Target, a bacterial luciferase-like domain-containing protein (possibly just one domain of it): MELGLYTFGDIHPDPRTGATVSPAQRLREILERIRLAEQVGLDYVGIGEHHRPDYAISSPSTVIAAALAQTERITVGSAVTVLSTEDPVRVHQQFSTMDLLSGGRVELLAGRGSFIESYPLFGASLDDYDALFDEKIDLLLRLDAAERTTWSGRFRAPLDDALVLPRPLD

Starting nanobody (VHH): EVQLVESGGGLVQAGGSLGLSCSASGLPIYEFPVGWYRQAPGKQREFVARIRLLFRTKYADTVKGRFTISRDNAKNTVYLQMNSLKPEDTAVYYCSSRDEDGTKYWGQGTLVTVSS

The predicted pose of the binder on its target:
């Protein structure tokens, strides 16, 4: 049976003590927990993305990369990357790089976001909520399917026989 | 409400082939990893194959080269094509996925029996 752990890196007050931790401390604790999860035989860890003051992780790819570098067997992935407010080209490059570095231990889950703070932060409108995700997931899948991509859409510059590198493991 | 439904199980002779389907509702399977697992009598459930949003599919060593996982996004369905079947492949086969909150979903399972 595959067993897993999910963490979003929250820094809410401890309900027993009222104490909070700094983002720096929470990030160190997350990496320690992932190493422990591997030691006790868990198969994966999912890392959330949030753009709020009560969460420590707004860049899941950087935390995932750090975790993969400190582990040997466990799968680490996003749960979820807020793809609607990302560039699918950059996302594909980041996850392909982690795929290569980890020997295939990275996963990507893509979503629209549980919270909406990323939309104005990255210049996206909530009026485009469904259209953003539909376009971005389509482009992401096309980038993964072929080494060169020709594509155009509403929410980023077009691609003309574009070479998006690196390619993930075969 | 998420539901996963397996189908296609049955009795097959060793060396034969069988195709399984996992139909999903309430969860767009192309956004989340979908895996096949199996449980033989008296044994723990084991991983068989997984298809993900990106990158290549993954297989257990015991099925590599014989089994192929694929998906049809329009039908929201994942398939497991099983070739060169062995008596050791006899098991209840389950599909599984998880949502963005990490909640795992399992189908009810479909029995595959491989006779010698």
């Amino acid at each position: 049976m595959e067993l897993g752990l999910y963490t979003f890196g929250d820094i809410h007050p401890d309900p027993r003590t009222g104490a909070t931790v700094s983002p720096a401390q929470r990030l160190r604790e997350i990496l320690e927990r992932i190493r422990l999860a591997e030691q006790v035989g868990l198969d994966y860890v999912g890392i959330g993305e949030h753009h709020r003051p009560d969460y420590a992780i707004s860049s899941p790819s950087t935390v995932i990369a750090a975790a993969l570098a400190q582990t040997e067997r466990i799968t680490v992935g996003s749960a979820v990357t807020v793809l609607s407010t990302e560039d699918p080209v950059r996302v594909h490059q980041q996850f392909s790089t982690m795929d290569l570095l980890s020997g295939g231990r990275v996963e990507l889950l893509a979503g629209r976001g549980s919270f909406i703070e990323s939309y104005p932060l990255f210049g996206a409108s909530l009026d485009d909520y469904d259209a953003l995700f539909d376009e971005k997931i389509d482009l992401l899948l096309r980038l993964d399917a072929a080494e060169r991509t020709t594509w155009s859409g509403r929410f980023r510059a077009p691609l003309d026989d574009a070479l998006v590198l690196p390619r993930p493991l075969d | 409400e998420v539901q996963l439904v397996e189908s296609g199980g049955g009795l097959v002779q060793a060396g034969g082939s069988l195709g399984l389907s996992c139909s999903a509702s309430g969860l767009p399977i192309y956004e989340f990893p979908v895996g096949w697992y199996r449980q033989a009598p008296g044994k723990q459930r084991e991983f068989v194959a997984r298809i993900r949003l990106l990158f290549r599919t993954k297989y257990a060593d015991t099925v590599k080269g014989r089994f192929t996982i694929s998906r049809d996004n329009a039908k929201n369905t994942v398939y497991l094509q099983m070739n060169s079947l062995k008596p050791e492949d006899t098991a209840v086969y389950y599909c599984s996925s998880r949502d963005e909150d990490g909640t795992k979903y399992w189908g009810q399972g479909t029995l595959v029996t491989v006779s010698s």

Numbering runs sequentially along each chain rather than following an antibody scheme, and all substitutions were in the binder. The site combined hydrophobic target residues on helices (Phe95, Phe133, Ile137, Leu140, Leu141), a strand from Val106 to Ala110, and acidic groups such as Glu2, Glu107 and Asp144. The binder's CDR2 lay against the helices and strand, with CDR1, CDR3 and the framework adding contacts. All structures and binding changes here were computed, and none was measured experimentally.

After Phe55Gly/Arg98Ile, the binder was predicted to bind more loosely than the starting template. In CDR2, Phe55 had rested against target Phe95, Ser96, Asp99 and Pro168, while Arg98 in CDR3 had a hydrogen bond to target Tyr6 and a salt bridge to Glu107. Either loss could have mattered, but the variant could not be placed reliably.

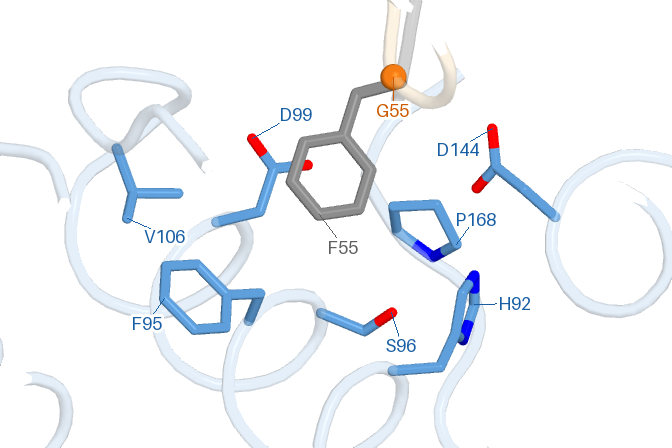
Phe55Gly is overlaid on the earlier pose near target Phe95, Asp99 and Pro168, with the old side chain gray, the new residue orange and target residues blue. Dashes in these pictures mark polar contacts in a single prediction; a bond that most other predictions lack is treated as absent in the text.

Predicted engagement of the target by the Pro33Gly/Arg52Ile/Gly102Lys design stayed about level, so the template was kept. The pose shifted, and Gly33 in CDR1 only grazed target Leu109, where proline had packed. Ile52 lay along the target strand without arginine's hydrogen bond to the Val106 backbone. Lys102 in CDR3 reached target Tyr6, Phe8 and the Ala79 backbone, so gains and losses may have cancelled.

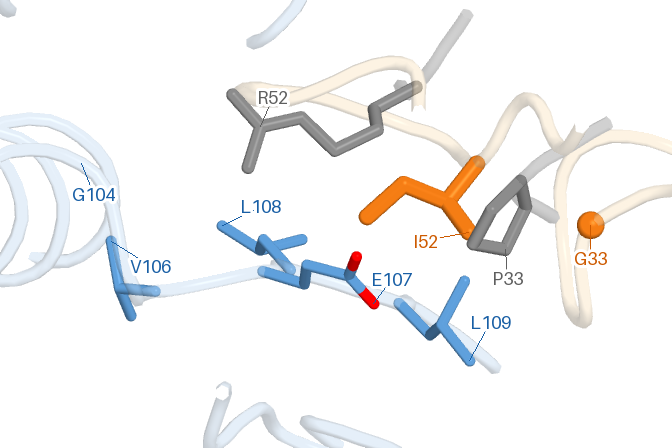
Arg52Ile and Pro33Gly are shown beside target Val106, Glu107, Leu108 and Leu109.

As for Leu53Asp/Leu54Asn/Gly102Ser, the binder ended up with far worse predicted binding and no dependable pose. In CDR2, Leu53 had packed against target Leu108, Ile137 and Leu141, and Leu54 against target His92, Leu140 and Asp144. Burying polar groups on this largely greasy surface was probably costly, although the serine's share could not be separated.

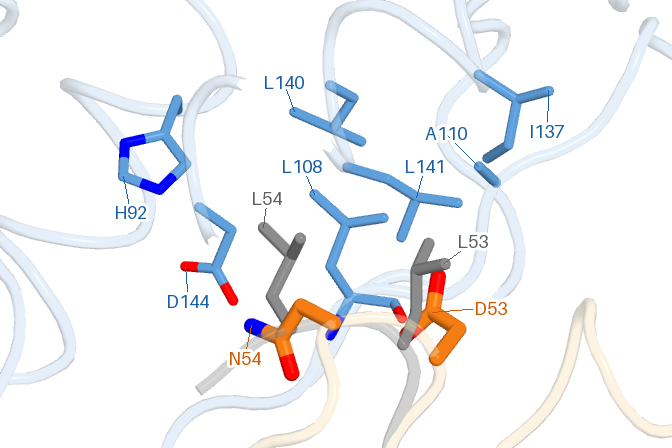
Leu53Asp and Leu54Asn are overlaid on the earlier pose near target Leu108, Ile137, Leu140 and Leu141.

The complex with the Leu53Tyr/Arg98His design was predicted to hold far less tightly than the template's. Its geometry was uncertain, but tyrosine may have been too bulky for the leucine's hydrophobic niche, and histidine was unlikely to reproduce arginine's salt bridge to target Glu107.

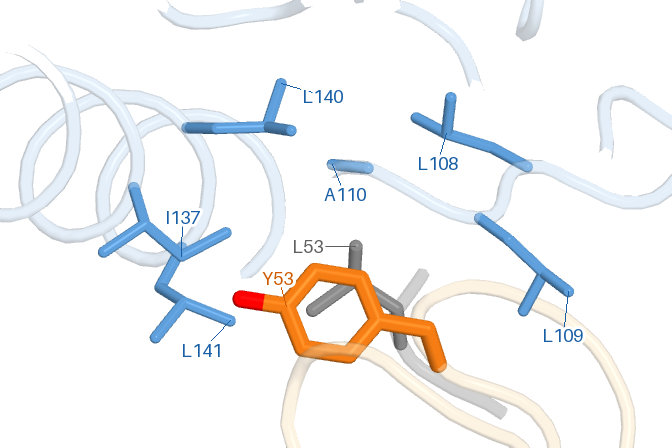
Leu53Tyr is shown with target Leu108, Ile137 and Leu141.

After Leu53Lys/Glu100Leu, the binder was expected to bind far more loosely, again without a trustworthy pose. Glu100 in CDR3 had only brushed target Ala79 and Val80, so the likelier cause was a charge placed among the target's aliphatic side chains. Every replacement of binder Leu53 had fared badly, though always alongside other substitutions.

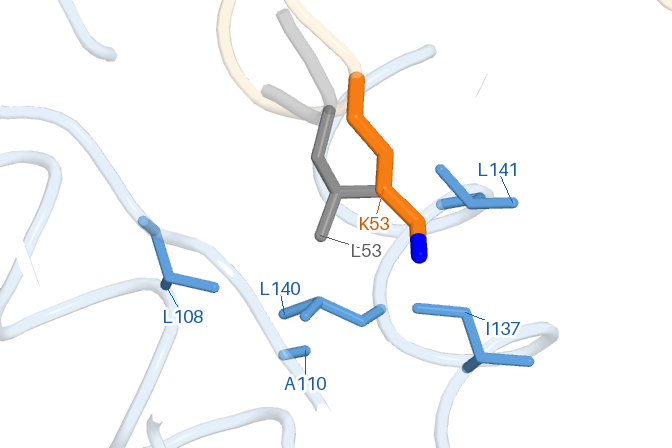
Leu53Lys is shown with target Leu108, Ile137, Leu140 and Leu141.

Modelled engagement by the Glu31Val/Phe55Met/Glu100Ile design persisted roughly unchanged, and it was not adopted. Val31 in CDR1 gave up glutamate's salt bridge to target Arg112, and Met55 lost the ring's packing. In possible compensation, Ile100 settled against target Ala79 and Val80, and binder Arg52 formed a salt bridge with target Glu107.

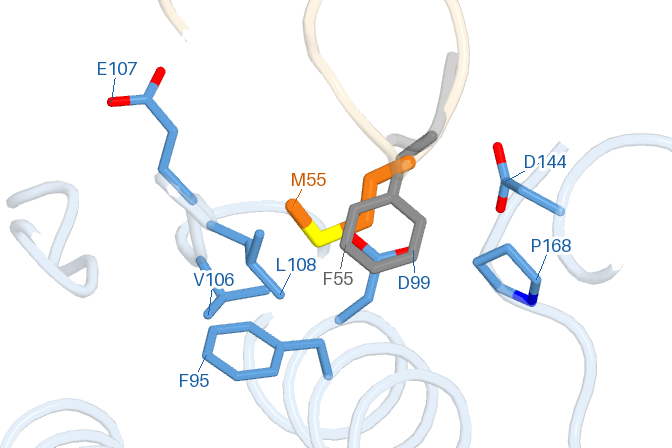
Phe55Met is shown near target Phe95, Asp144 and Pro168.

With Leu54Ala/Phe55Tyr, the binder came out far worse in predicted binding. Alanine presumably fell short of target His92 and Leu140, while tyrosine added a hydroxyl that needed room and a partner. Without a reliable pose, neither explanation could be checked.

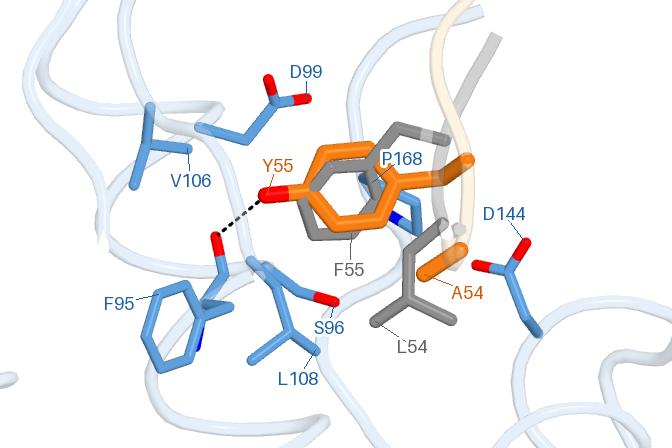
Phe55Tyr and Leu54Ala are shown with target Phe95, Asp99, Leu108 and Asp144.

The Glu31Asp/Glu100His complex was computed to be about as tight as the template's, and the template stayed. The shorter Asp31 traded contacts with target Arg112 and Phe133 for Leu109 and Ala110, including a hydrogen bond to the latter's backbone. Binder Tyr30 picked up target Phe133, while His100 made only glancing contacts. The original salt bridge thus appeared replaceable.

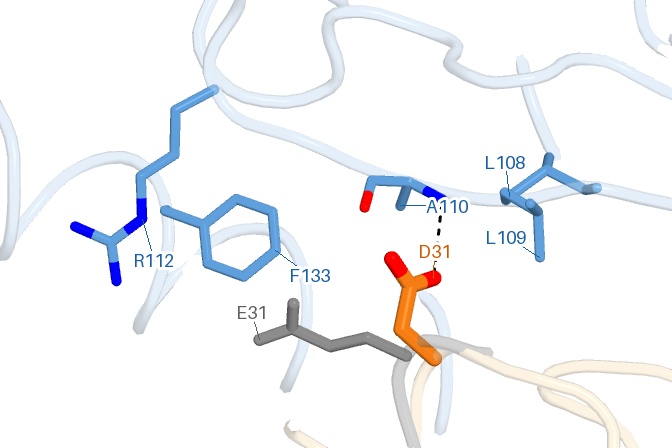
Glu31Asp is shown among target Leu109, Ala110, Arg112 and Phe133.

After Arg50Pro/Arg52Ala/Leu54Ile, predicted binding was looser and the pose uncertain. The design removed two CDR2 arginines: Arg50 had paired with target Glu2, and Arg52 had hydrogen-bonded to the target's Val106 backbone. Proline may also have distorted the start of CDR2, and the isoleucine's effect could not be told apart.

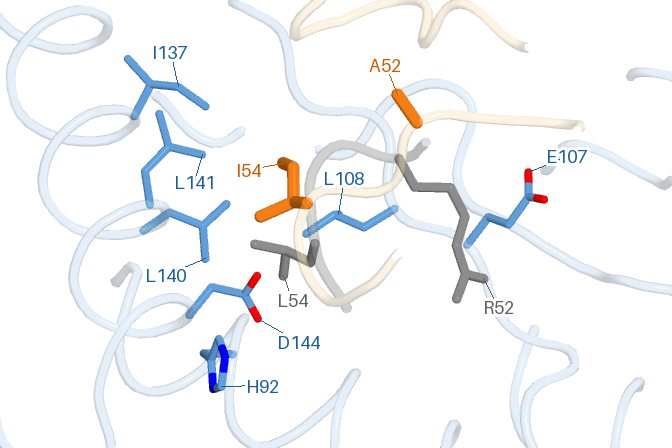
Leu54Ile and Arg52Ala are shown with target His92, Glu107, Leu140 and Asp144.

Predicted engagement by the Glu31Tyr/Leu54Ile design strengthened, making it the new template. Tyr31 lay against target Phe133 and Ile137, taking over the latter from binder Tyr30, and Ile54 kept target Leu140 and Asp144 but lost His92. Binder Arg56 also reached target Leu169, and binder Lys104 paired with target Glu2. An aromatic ring plausibly suited the hydrophobic helix face better than glutamate, though neither substitution was tested alone.

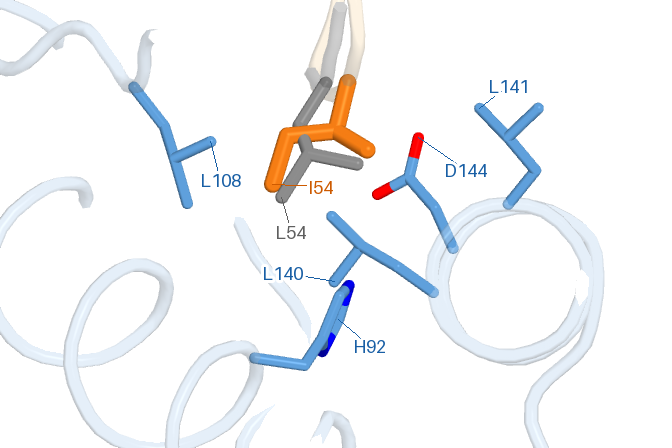
Leu54Ile is shown beside target His92, Leu140 and Asp144.

As for Tyr30Ser/Phe55Gly, the binder ended up predicted to bind worse than this template. Position 30 had no stable target contact before or after, whereas Gly55 lost the ring's broad packing and merely skimmed target Asp99, Asp144 and Pro168. That loss apparently outweighed a new salt bridge from binder Arg52 to target Asp99 and extra packing by binder Leu53.

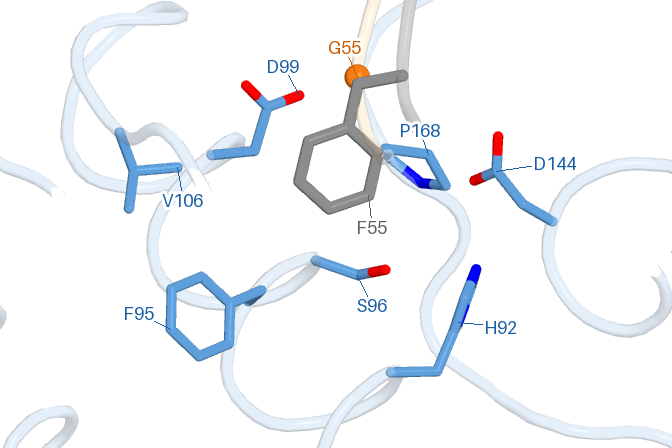
Phe55Gly is shown with target Phe95, Ser96, Asp99 and Pro168.

The Tyr31Arg/Phe55Trp complex was modelled as less tight than the template's. Arg31 kept target Phe133 and hydrogen-bonded to the Ala110 backbone, but lost Ile137. Trp55 spread onto target Glu107 and Leu108 while leaving Ser96. The contacts did not clearly explain the decline, though a charge beside the hydrophobic helix or an oversized ring could have contributed.

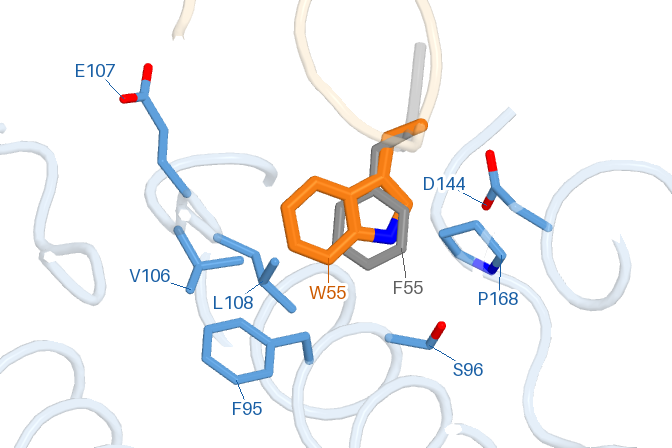
Phe55Trp is shown with target Phe95, Val106, Glu107, Leu108 and Pro168.

After Tyr30Ser/Phe55Gly/Gly102Leu, the binder was predicted to bind tighter, and all three substitutions entered the template. Where Gly102 had hardly reached target Tyr6, leucine packed against Tyr6, Phe8 and Ala79. This design differed from the weaker Tyr30Ser/Phe55Gly only by that leucine, so Gly102Leu earned the credit, probably by covering a nonpolar patch. Elsewhere, binder Tyr31 gained a hydrogen bond to target Asp134, and binder Arg98 lost its salt bridge to target Glu107.

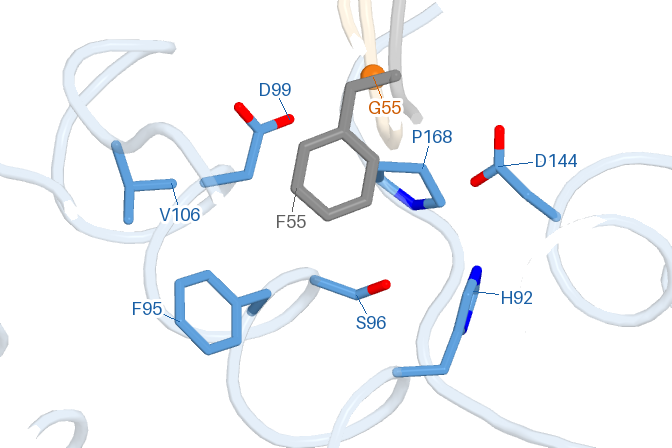
Phe55Gly is shown near target Phe95, Asp144 and Pro168.

Computed engagement by the Arg98Ile/Thr103Ile design intensified, and both CDR3 substitutions were carried forward. Ile98 gave up arginine's contacts with target Tyr6 but kept Leu109, while position 103 made no lasting contact either way. With its salt bridge already gone, the arginine may have become a costly charge on a nonpolar surface. Binder Pro33 and Leu53 also regained target Leu109 and Ile137, respectively. Arg98Ile had earlier been part of a weaker design, so its surroundings may have mattered.

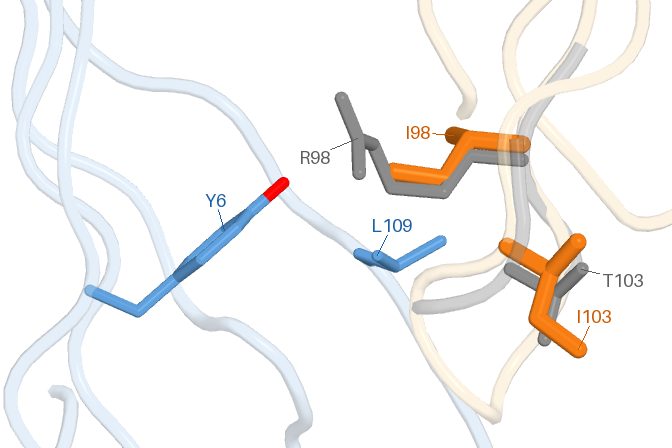
Arg98Ile and Thr103Ile are shown with target Tyr6 and Leu109.

As for Val34Thr/Thr57Pro/Lys58Arg, the binder ended up with better predicted binding and became the template. Lys58 in CDR2 had hydrogen-bonded to the target's Gly104 backbone. Arginine kept that bond and added others to target Thr75 and the Val106 backbone, plus a salt bridge to Glu107. Its guanidinium group can serve several acceptors at once, making it the likeliest contributor. Binder Thr34 and Pro57 had no persistent target contact but might have influenced loop shape.

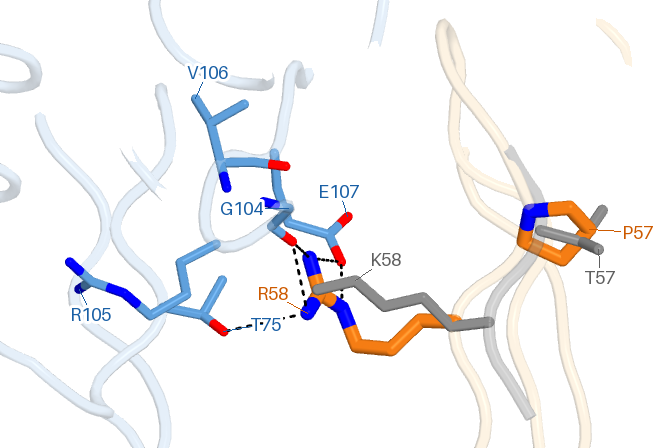
Lys58Arg and Thr57Pro are shown with target Thr75, Gly104, Val106 and Glu107.

That design was the best overall, with a confidently modelled interface and far better predicted binding than the start. It carried Tyr30Ser/Glu31Tyr/Val34Thr/Leu54Ile/Phe55Gly/Thr57Pro/Lys58Arg/Arg98Ile/Gly102Leu/Thr103Ile.

Final sequence: EVQLVESGGGLVQAGGSLGLSCSASGLPISYFPTGWYRQAPGKQREFVARIRLIGRPRYADTVKGRFTISRDNAKNTVYLQMNSLKPEDTAVYYCSSIDEDLIKYWGQGTLVTVSS

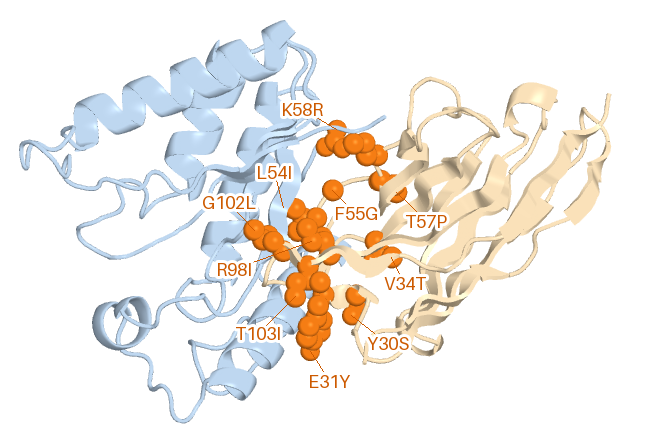
The whole final complex is shown with the target pale blue, the binder pale orange and side chains that differ from the start as orange spheres.

For this target, the predictions favored aliphatic residues at binder positions 53 and 54 against target Leu108, Ile137, Leu140 and Leu141, and a tyrosine at 31 over target Phe133 and Ile137. In CDR3, they most clearly favored leucine at 102 on target Tyr6, Phe8 and Ala79, with isoleucine at 98 on target Leu109 fitting that background. Around this packing, binder arginines at 50, 52 and 58 together met target Glu2, Asp99, Glu107 and nearby backbone groups.

The predictions disfavored designs that put a charge or tyrosine at binder position 53, placed a small or polar residue at 54, or removed both Arg50 and Arg52. Glycine at 55 appeared in improved designs only alongside Leu102, so it looked like a tolerated loss, best avoided without new packing elsewhere.